# Fitting a nanobody to a metallo-hydrolase, side chain by side chain

Our target was an MBL fold metallo-hydrolase from Actinomycetota, possibly one domain of a larger protein. The site spanned several strands, nearby loops and part of a helix, mixing hydrophobic and acidic residues.

Target sequence: MPDPDRRKRFEEMRNNNLFPAPRPTRRVEDAEVVTLARREWVSMHTPGHTADHLCLFDPAEGVLLSGDHVLPTITPHISGIGTAEDPLAEFFASLDRMTELEGVTIVLPAHGHPFTDVAGRAKAIRRHHEERLDKLRDASREIGGFATVGELSKHLFSPRSWGPMADSETYAHLEHLRLLGGAERRSEDGKLLYEVG

Starting nanobody: DVQLVESGGGLVQPGGSLRLSCAASGDISAFNFVGWYRQAPGKQRELVATIPRDGRTNYADSVKGRFTISRDNAKNTVYLQMNSLRPEDTAVYYCNAFRMRGGFKVSNYWGQGTLVTVSS

Backbone model:
């Protein structure tokens, strides 16, 4: 658990809108230095949740603004609807790079409480998505043939979560598998079907 | 492995000037930014001035118009020209250099500090 005084100070700064929005209105290049709230922040391009997602790192105090890249208790949504060909692969690469970041003393996420073990959370989030890929393999084996994105989505999410967001994330996972050679795709009657091998 | 050595601190009267130097043992042009921080007794360390690779300087509000950061890449040296010094500028001044390489690998170097005392 981070130092309570330091945690309270940073939560007050976040609550008073002293940090940048999770995504600036203009593109900030990787490793660019941004001055805000009397600190120098180094931008870190971490695509996955969105194609242009950035984290901000203050190396003087070890503060990481992780946005929606690494969250303390939940995993970010990975949409299959966007400009990236394989957003899950980009997300995995971003998570892997995050495990190499040294000098982090506190992480301030867009959602949830501050935390400290960014490498551990990045690994846990990656493992969660790898488990989803395994569930798709199992679901396809149980079906025994090609299935729609919607059918496969129902094996991945509980009935409370069924809908366009669940389908979009399922599609992102299926495309990830297909691009790796682990699934086949067909188009029938305007619907995409997959068989995961 | 880069070492940073500050020099140029000392005792000066209010209204006076000092020039701090930070000599680096390696190529400072490779760093995303180099800069100066200071820590007064009983206070937290604070940013004074930075100069990123692109040359766009940044200053703390308390020193704007009085301090100028510069660098000489050929000599691997960063300078802080401090004019119109005030007693509240009294602190240990630290040189800092930061580099992020691909894969989020970081190098973050600090000097040992040089004391500046502004007193009548």
């Amino acid at each position: 658990m981070p130092d309570p005084d330091r945690r309270k100070r940073f939560e007050e700064m976040r609550n008073n809108n002293l940090f940048p929005a999770p995504r600036p209105t203009r593109r900030v290049e990787d490793a660019e230095v941004v001055t805000l709230a009397r600190r120098e922040w180094v931008s870190m391009h971490t695509p996955g949740h969105t194609a242009d997602h950035l984290c901000l790192f203050d190396p003087a105090e070890g503060v990481l603004l992780s946005g929606d890249h690494v969250l303390p208790t939940i995993t970010p949504h990975i949409s299959g609807i966007g400009t990236a060909e394989d957003p899950l692969a980009e997300f995995f690469a971003s998570l892997d790079r995050m495990t190499e970041l040294e000098g982090v003393t506190i992480v301030l996420p867009a959602h949830g409480h501050p935390f400290t073990d960014v490498a551990g959370r990045a690994k846990a989030i990656r493992r969660h998505h790898e488990e989803r890929l395994d569930k798709l393999r199992d679901a396809s084996r149980e079906i025994g043939g090609f299935a729609t994105v919607g059918e496969l989505s129902k094996h991945l999410f509980s009935p409370r979560s069924w809908g366009p967001m669940a389908d979009s994330e399922t599609y992102a996972h299926l495309e990830h598998l297909r691009l790796l050679g682990g699934a086949e795709r067909r188009s029938e009657d305007g619907k995409l079907l997959y068989e995961v091998g | 492995d880069v070492q940073l050595v500050e020099s140029g601190g000392g005792l000066v009267q209010p209204g006076g000037s000092l020039r701090l130097s930070c000599a680096a043992s390696g190529d400072i042009s490779a760093f995303n930014f180099v800069g100066w921080y200071r820590q007064a007794p009983g206070k937290q360390r604070e940013l004074v001035a930075t100069i990123p690779r692109d040359g766009r300087t940044n200053y703390a509000d308390s020193v704007k118009g009085r301090f100028t950061i510069s660098r000489d890449n050929a000599k691997n040296t960063v300078y802080l020209q401090m004019n119109s010094l005030r007693p509240e500028d009294t602190a240990v001044y630290y040189c800092n250099a930061f580099r992020m390489r691909g894969g989020f690998k970081v190098s973050n170097y600090w000097g040992q500090g040089t004391l500046v005392t502004v007193s009548s």

Every structure and outcome you will meet was computed, not measured in a laboratory. Numbering runs sequentially along each chain, without an antibody scheme. All substitutions were in the binder, and each candidate was built on and compared with the current lead, initially the starting nanobody.

## 1. Phe98Leu

For the Phe98Leu variant, we expected much weaker binding than the current lead's. In CDR3, the binder's Phe98 had nestled against target Val42, Phe57 and Pro59. With leucine, no reliable pose emerged. Being hydrophobic was apparently not enough, and this patch may have needed a broad, flat ring.

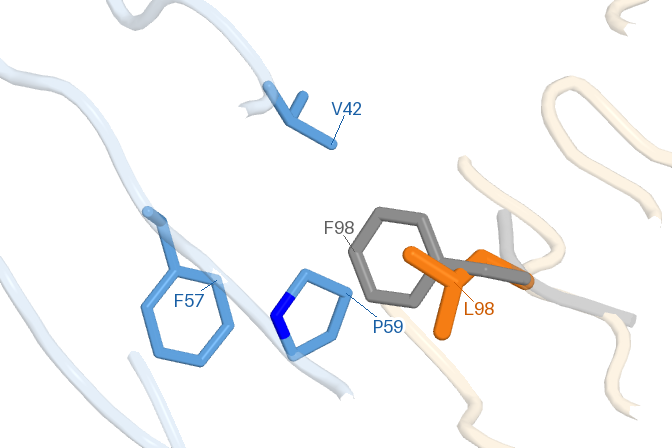
Phe98Leu is overlaid on the earlier pose near target Val42, Phe57 and Pro59, with the old side chain gray, the new one orange and target residues blue. In every panel, a dashed line is a polar contact in that particular model; some don't hold up in repeat predictions, and the text doesn't count them.

## 2. Arg56Gln, Phe104Ile and Asn108Thr

Next came Arg56Gln, Phe104Ile and Asn108Thr, and the predicted outcome was a large loss of affinity. The binder's Arg56 and Asn108 had hydrogen-bonded to the target backbone at Val33 and Pro59, respectively, while its Phe104 lay against target Met44, Thr46, Arg97 and Met98. The candidate could not be placed with confidence, and we could not single out a cause.

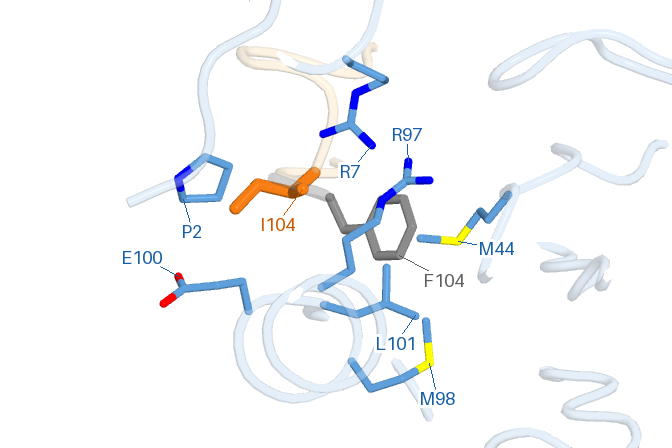
Phe104Ile is shown with target residues including Met44, Arg97 and Met98.

## 3. Asn32Val and Phe98Tyr

Following Asn32Val and Phe98Tyr, the binder was predicted to hold the target far less tightly. Again the pose was uncertain. Valine could not reproduce the side-chain hydrogen bond from binder Asn32 in CDR1 to the backbone of target Ala31, and tyrosine brought a hydroxyl to a hydrophobic patch. Either might have been responsible.

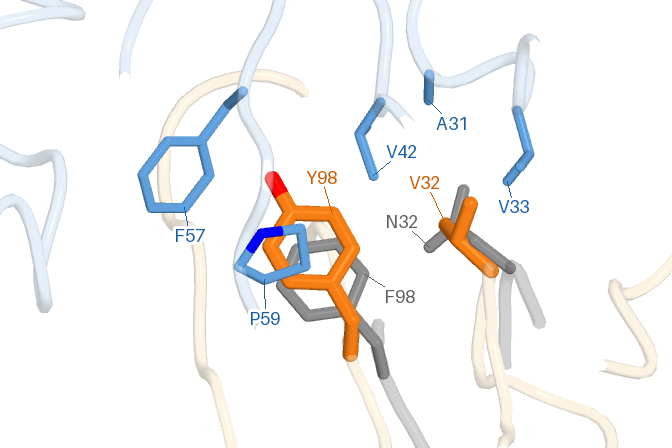
Phe98Tyr and Asn32Val appear with target Ala31, Val33, Val42, Phe57 and Pro59.

## 4. Phe33Leu

Carrying Phe33Leu, the binder formed a stronger modelled interaction than the current lead. The CDR1 phenylalanine had touched target Val33, Val42 and Pro59, whereas leucine met Val33 and Glu40. Elsewhere, binder Val106 reached target Leu101, although binder Asn58 lost its hydrogen bond to target Thr35. Perhaps the smaller side chain let the surfaces settle together. This candidate became the lead.

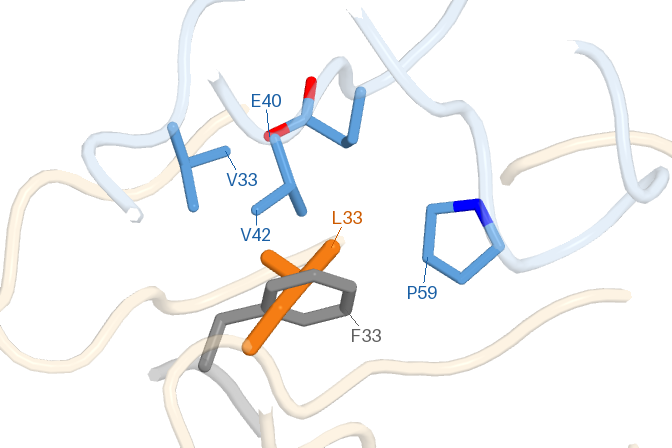
Phe33Leu is drawn beside target Val33, Glu40, Val42 and Pro59.

## 5. Pro52Lys and Lys105Arg

Predicted binding after Pro52Lys and Lys105Arg was stronger. In CDR2, lysine kept proline's contact with target Val33 and added a hydrogen bond to Thr35 and a salt bridge to Glu40. In CDR3, arginine turned a simple contact with target Glu100 into a salt bridge. Both plausibly suited this acidic surface, and both were carried forward.

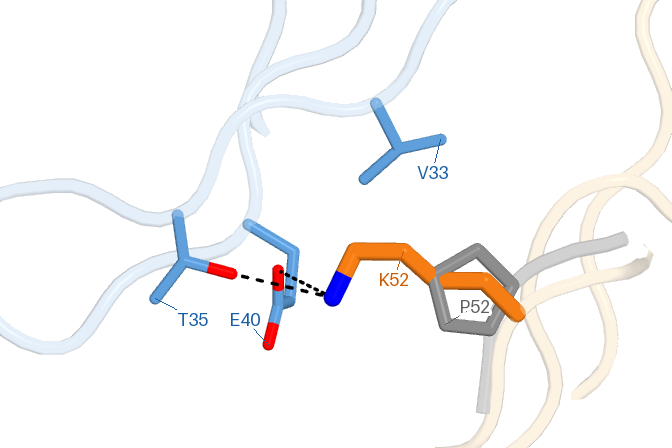
Pro52Lys is shown with target Val33, Thr35 and Glu40.

## 6. Val34Met

For the Val34Met variant, we expected binding about on par with the current lead's. Neither side chain at this CDR1 position made lasting contact with the target, which probably explained the indifference. Valine stayed.

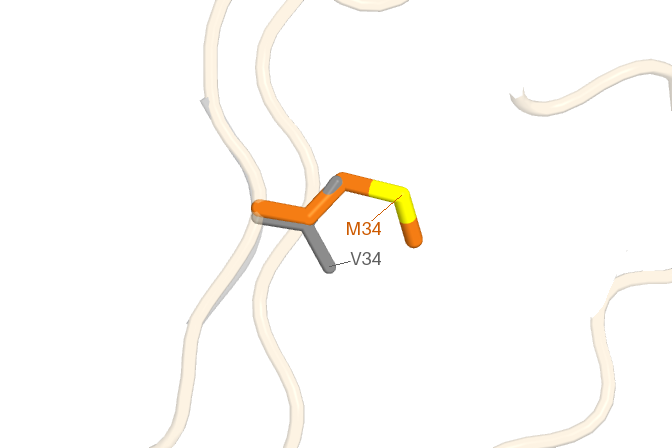
Val34Met is shown with no target residue near enough to draw.

## 7. Leu33Phe, Arg105Lys and Val106Ser

With Leu33Phe, Arg105Lys and Val106Ser, the prediction was a loss of affinity. Phenylalanine regained target Pro59, but lysine gave up the salt bridge to target Glu100, and serine only grazed target Leu101, where valine had packed. The result agreed with the earlier preference for leucine, without isolating it. The lead was unchanged.

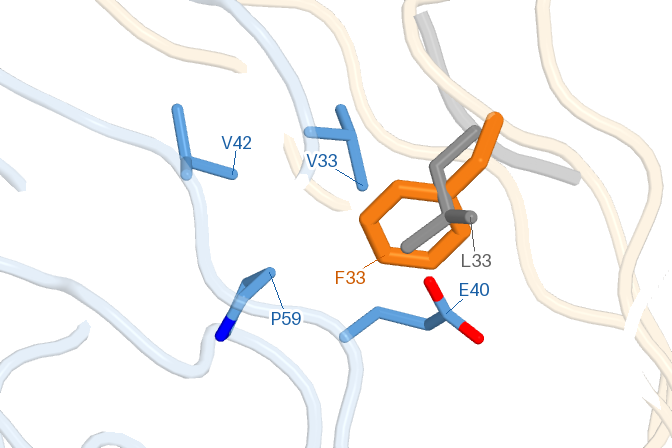
Leu33Phe appears among target Val33, Glu40, Val42 and Pro59.

## 8. Thr57Leu, Arg105Lys and Val106Asn

Following Thr57Leu, Arg105Lys and Val106Asn, the binder was expected to bind more tightly. Asparagine traded packing against target Leu101 for a hydrogen bond to the backbone of Glu102. Binder position 57 made no persistent contact before or after, and lysine rested on target Glu100 without a salt bridge, so that bridge was evidently dispensable. Meanwhile, binder Arg56 paired with target Glu32, and binder Lys52 reached target Val34. We could not divide the credit, and all three substitutions entered the lead.

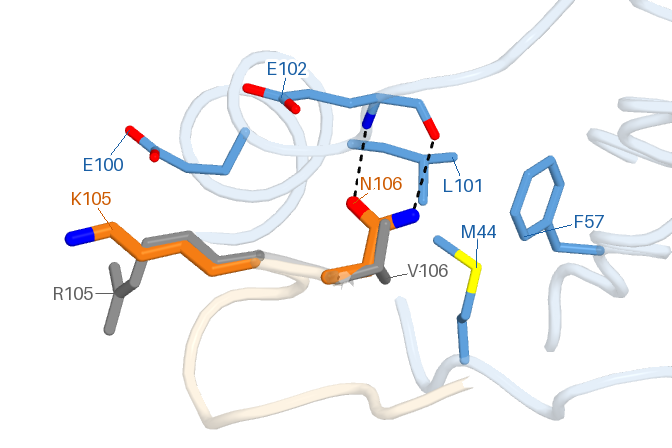
Val106Asn and Arg105Lys are drawn with target residues including Glu100, Leu101 and Glu102.

## 9. Asn32Pro

Carrying Asn32Pro, the binder made a weaker predicted interaction than the current lead. Proline, which has no hydrogen-bond donor, lost the link to the backbone of target Ala31 and merely brushed Val33. Binder Arg56 also lost its salt bridge to target Glu32. Asparagine, which we kept, may have helped to position these loops.

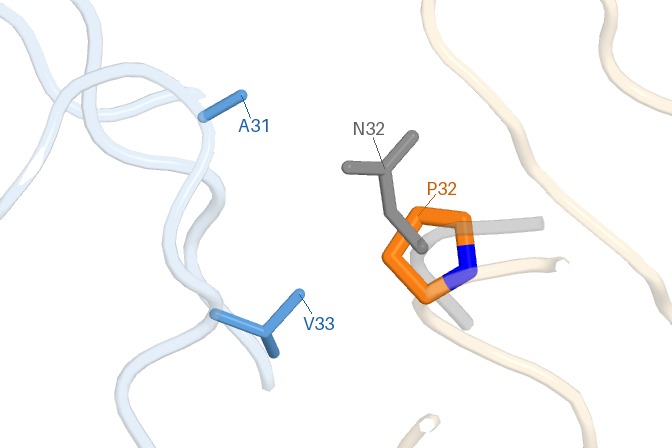
Asn32Pro is shown beside target Ala31 and Val33.

## 10. Arg56Ile

Computed binding after Arg56Ile was about the same. Isoleucine gave up this CDR2 arginine's salt bridge to target Glu32 and its hydrogen bond to the Val33 backbone, and binder Lys52 lost its bridge to target Glu40. Why so little effect? Arginine had also sat near the positive target Arg26, so relief of that repulsion may have offset the losses. The lead kept arginine.

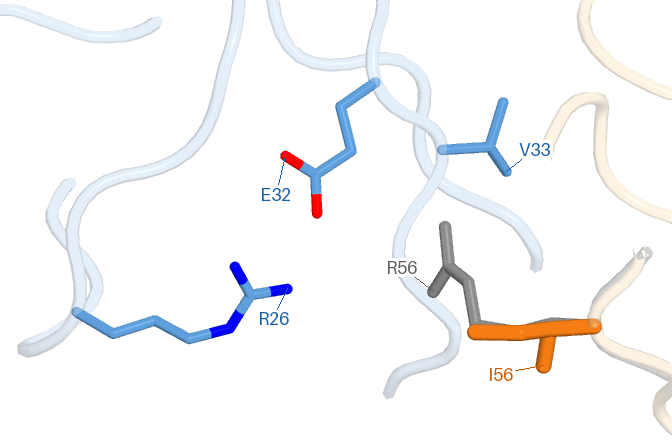
Arg56Ile appears with target Arg26, Glu32 and Val33.

## 11. Asn106Gly

For the Asn106Gly variant, we expected weaker binding than the current lead's. Glycine lost the hydrogen bond to the backbone of target Glu102, and binder Met100 slipped off target Val42. This lone substitution suggested that asparagine was doing useful work, though added loop flexibility might also have mattered.

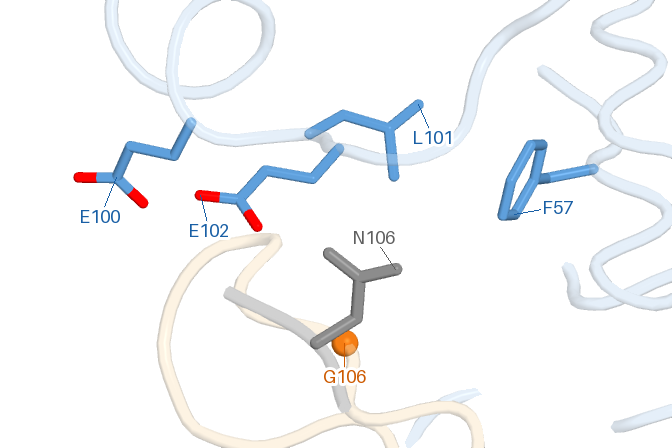
Asn106Gly is drawn near target Phe57, Glu100, Leu101 and Glu102.

## 12. Phe98Gly

For Phe98Gly, the predicted outcome was a steep loss of affinity. With the ring gone, so was its packing against target Val42, Phe57 and Pro59. The binder adopted a different pose, with glycine just skimming target Ala31. The ring seemed to anchor the whole orientation.

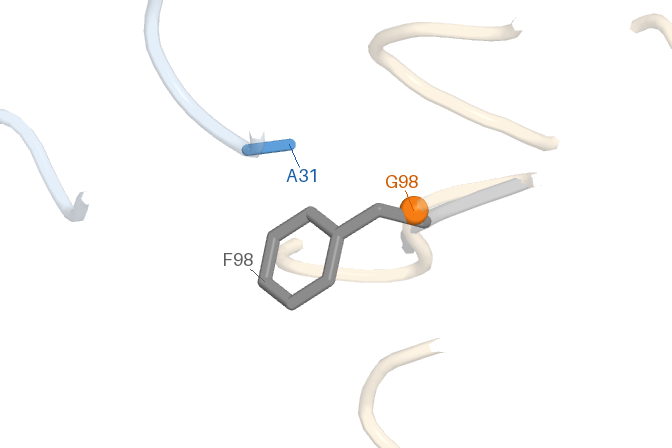
Phe98Gly is shown near target Ala31, with the earlier binder superimposed on the candidate's pose.

## 13. Asn32Trp, Lys52Thr and Met100Phe

Following Asn32Trp, Lys52Thr and Met100Phe, the binder was predicted to bind much less tightly. Tryptophan still hydrogen-bonded to the backbone of target Ala31, and phenylalanine kept methionine's partners, target Ala31, Val42 and Met44. Threonine, however, retained only target Val33. Binder Thr50 and Leu47 also lost their respective hydrogen bond and packing with target Glu40, although binder Arg56 now bridged to it. That rearrangement was one possible cause, and added bulk another.

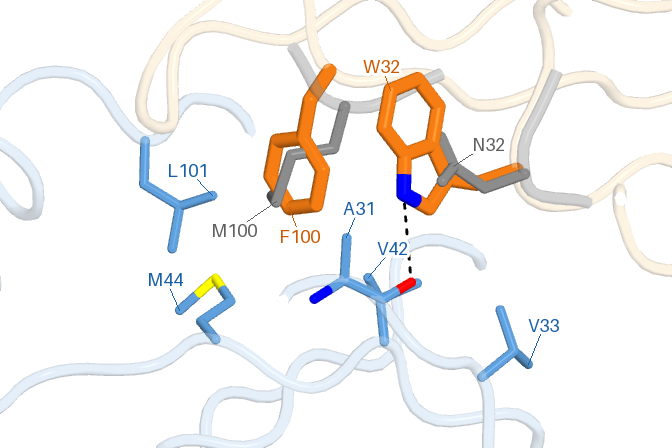
Met100Phe and Asn32Trp appear with target residues including Ala31, Val42 and Met44.

## 14. Asn32Gln, Phe98Ser and Gly103Lys

Carrying Asn32Gln, Phe98Ser and Gly103Lys, the binder formed a far weaker modelled interaction than the current lead. The pose shifted. Glutamine missed the hydrogen bond to target Ala31, and serine kept only target Pro59 from the ring's patch. Lysine gained a salt bridge to target Asp30 and contacts with Arg97, but these apparently could not compensate.

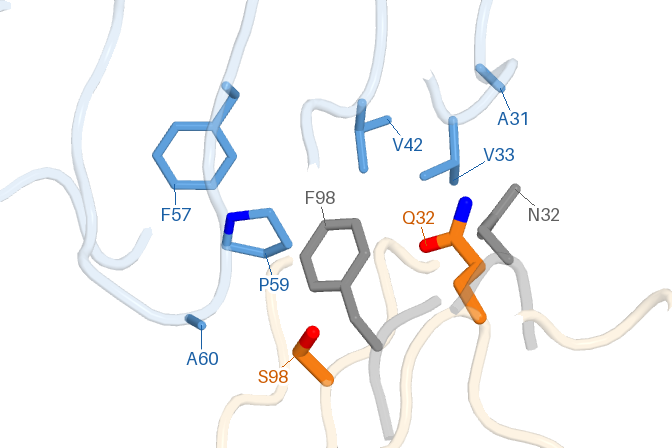
Phe98Ser and Asn32Gln are drawn with target residues including Ala31, Val42, Phe57 and Pro59.

## 15. Thr50Ile and Phe104Gly

Predicted binding after Thr50Ile and Phe104Gly was weaker. Isoleucine still touched target Glu40 but lacked threonine's hydrogen-bonding hydroxyl. Glycine abandoned the packing against target Met44, Thr46, Arg97 and Met98, offering only a backbone hydrogen bond to Glu100. Either loss could have explained the decline.

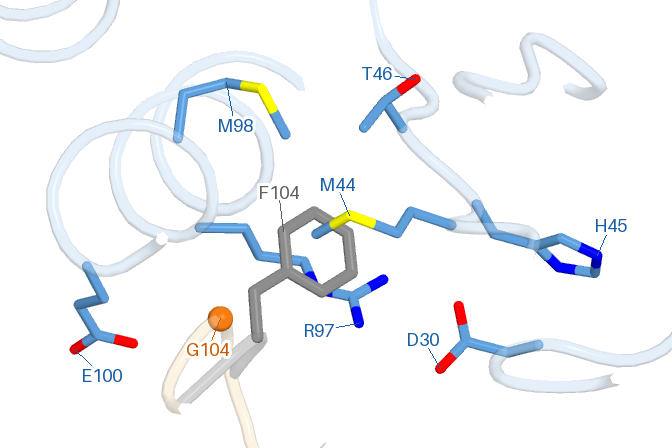
Phe104Gly is shown with target residues including Met44, Thr46, Arg97, Met98 and Glu100.

## 16. Asn106Phe

For the Asn106Phe variant, we expected far weaker binding than the current lead's. The new ring exchanged the hydrogen bond to target Glu102 for packing against Val42, Phe57 and Leu101. But binder Phe98 then lost target Phe57, and binder Asn32 lost its bond to target Ala31. The newcomer seemed to compete for a patch that was already occupied.

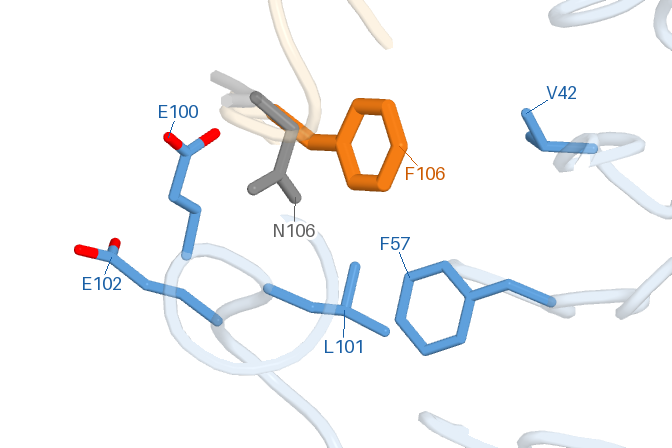
Asn106Phe appears among target Val42, Phe57, Glu100, Leu101 and Glu102.

## 17. Leu33Asp, Asn106Thr and Asn108Tyr

With Leu33Asp, Asn106Thr and Asn108Tyr, the prediction was a large loss of affinity. No dependable pose was found. Aspartate put a negative charge where leucine had met target Val33 and the acidic Glu40. The other substitutions removed asparagines that had bonded to the target backbone at Glu102 and Pro59. Any of these could have contributed.

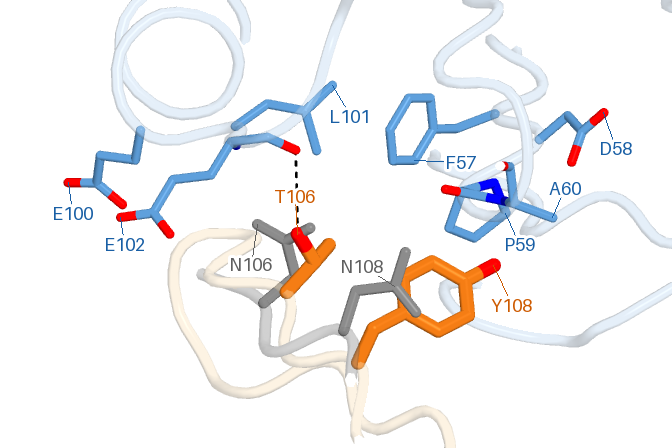
Asn106Thr and Asn108Tyr are drawn with target residues including Pro59, Ala60 and Glu102.

## 18. Thr50His and Gly103Tyr

Following Thr50His and Gly103Tyr, the binder was expected to hold the target much less tightly. Binder Thr50 had hydrogen-bonded to target Glu40, while binder Gly103 had lain lightly against target Arg97 and Glu100. Larger side chains may not have fitted, but without a trustworthy pose the contacts could not tell us.

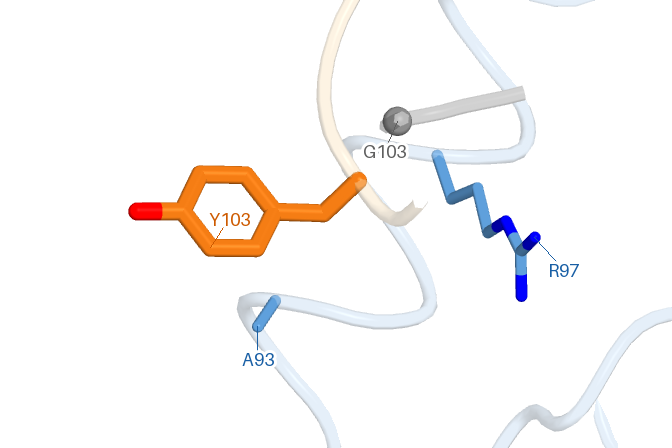
Gly103Tyr is shown near target Ala93 and Arg97.

## What this target wants from a binder

The best design overall was candidate 8, with a confidently modelled interface and predicted binding far stronger than at the start. It carried Phe33Leu, Pro52Lys, Thr57Leu and Val106Asn, with position 105 back at lysine.

Final nanobody: DVQLVESGGGLVQPGGSLRLSCAASGDISAFNLVGWYRQAPGKQRELVATIKRDGRLNYADSVKGRFTISRDNAKNTVYLQMNSLRPEDTAVYYCNAFRMRGGFKNSNYWGQGTLVTVSS

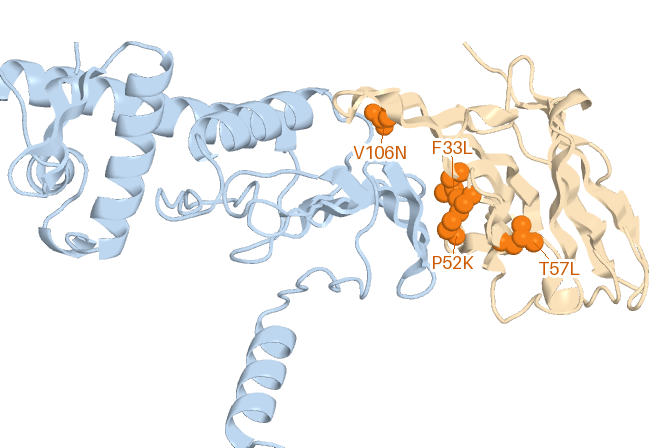
The whole final complex shows the target in pale blue, the binder in pale orange and side chains that differ from the start as orange spheres.

Above all, the predictions favored phenylalanine at binder position 98, against target Val42, Phe57 and Pro59, and leucine over phenylalanine at binder position 33. Binder Met100 and Phe104 extended the hydrophobic contact across target Met44, though neither was tested alone.

Around that core, the predictions favored polar side chains with specific partners. Binder Asn32 and Asn106 bonded to the target backbone at Ala31 and Glu102. With support only from combined substitutions, the favored design also had Asn108 bonding to the backbone of target Pro59, and Thr50's hydroxyl and Lys52's positive charge meeting target Glu40. Binder positions 34 and 56 each tolerated the alternative tried.

The predictions argued against replacing binder Phe98, crowding it with a ring at position 106, or removing the hydrogen-bonding side chains at positions 32 and 106. New contacts were generally a poor trade when they came at the expense of these.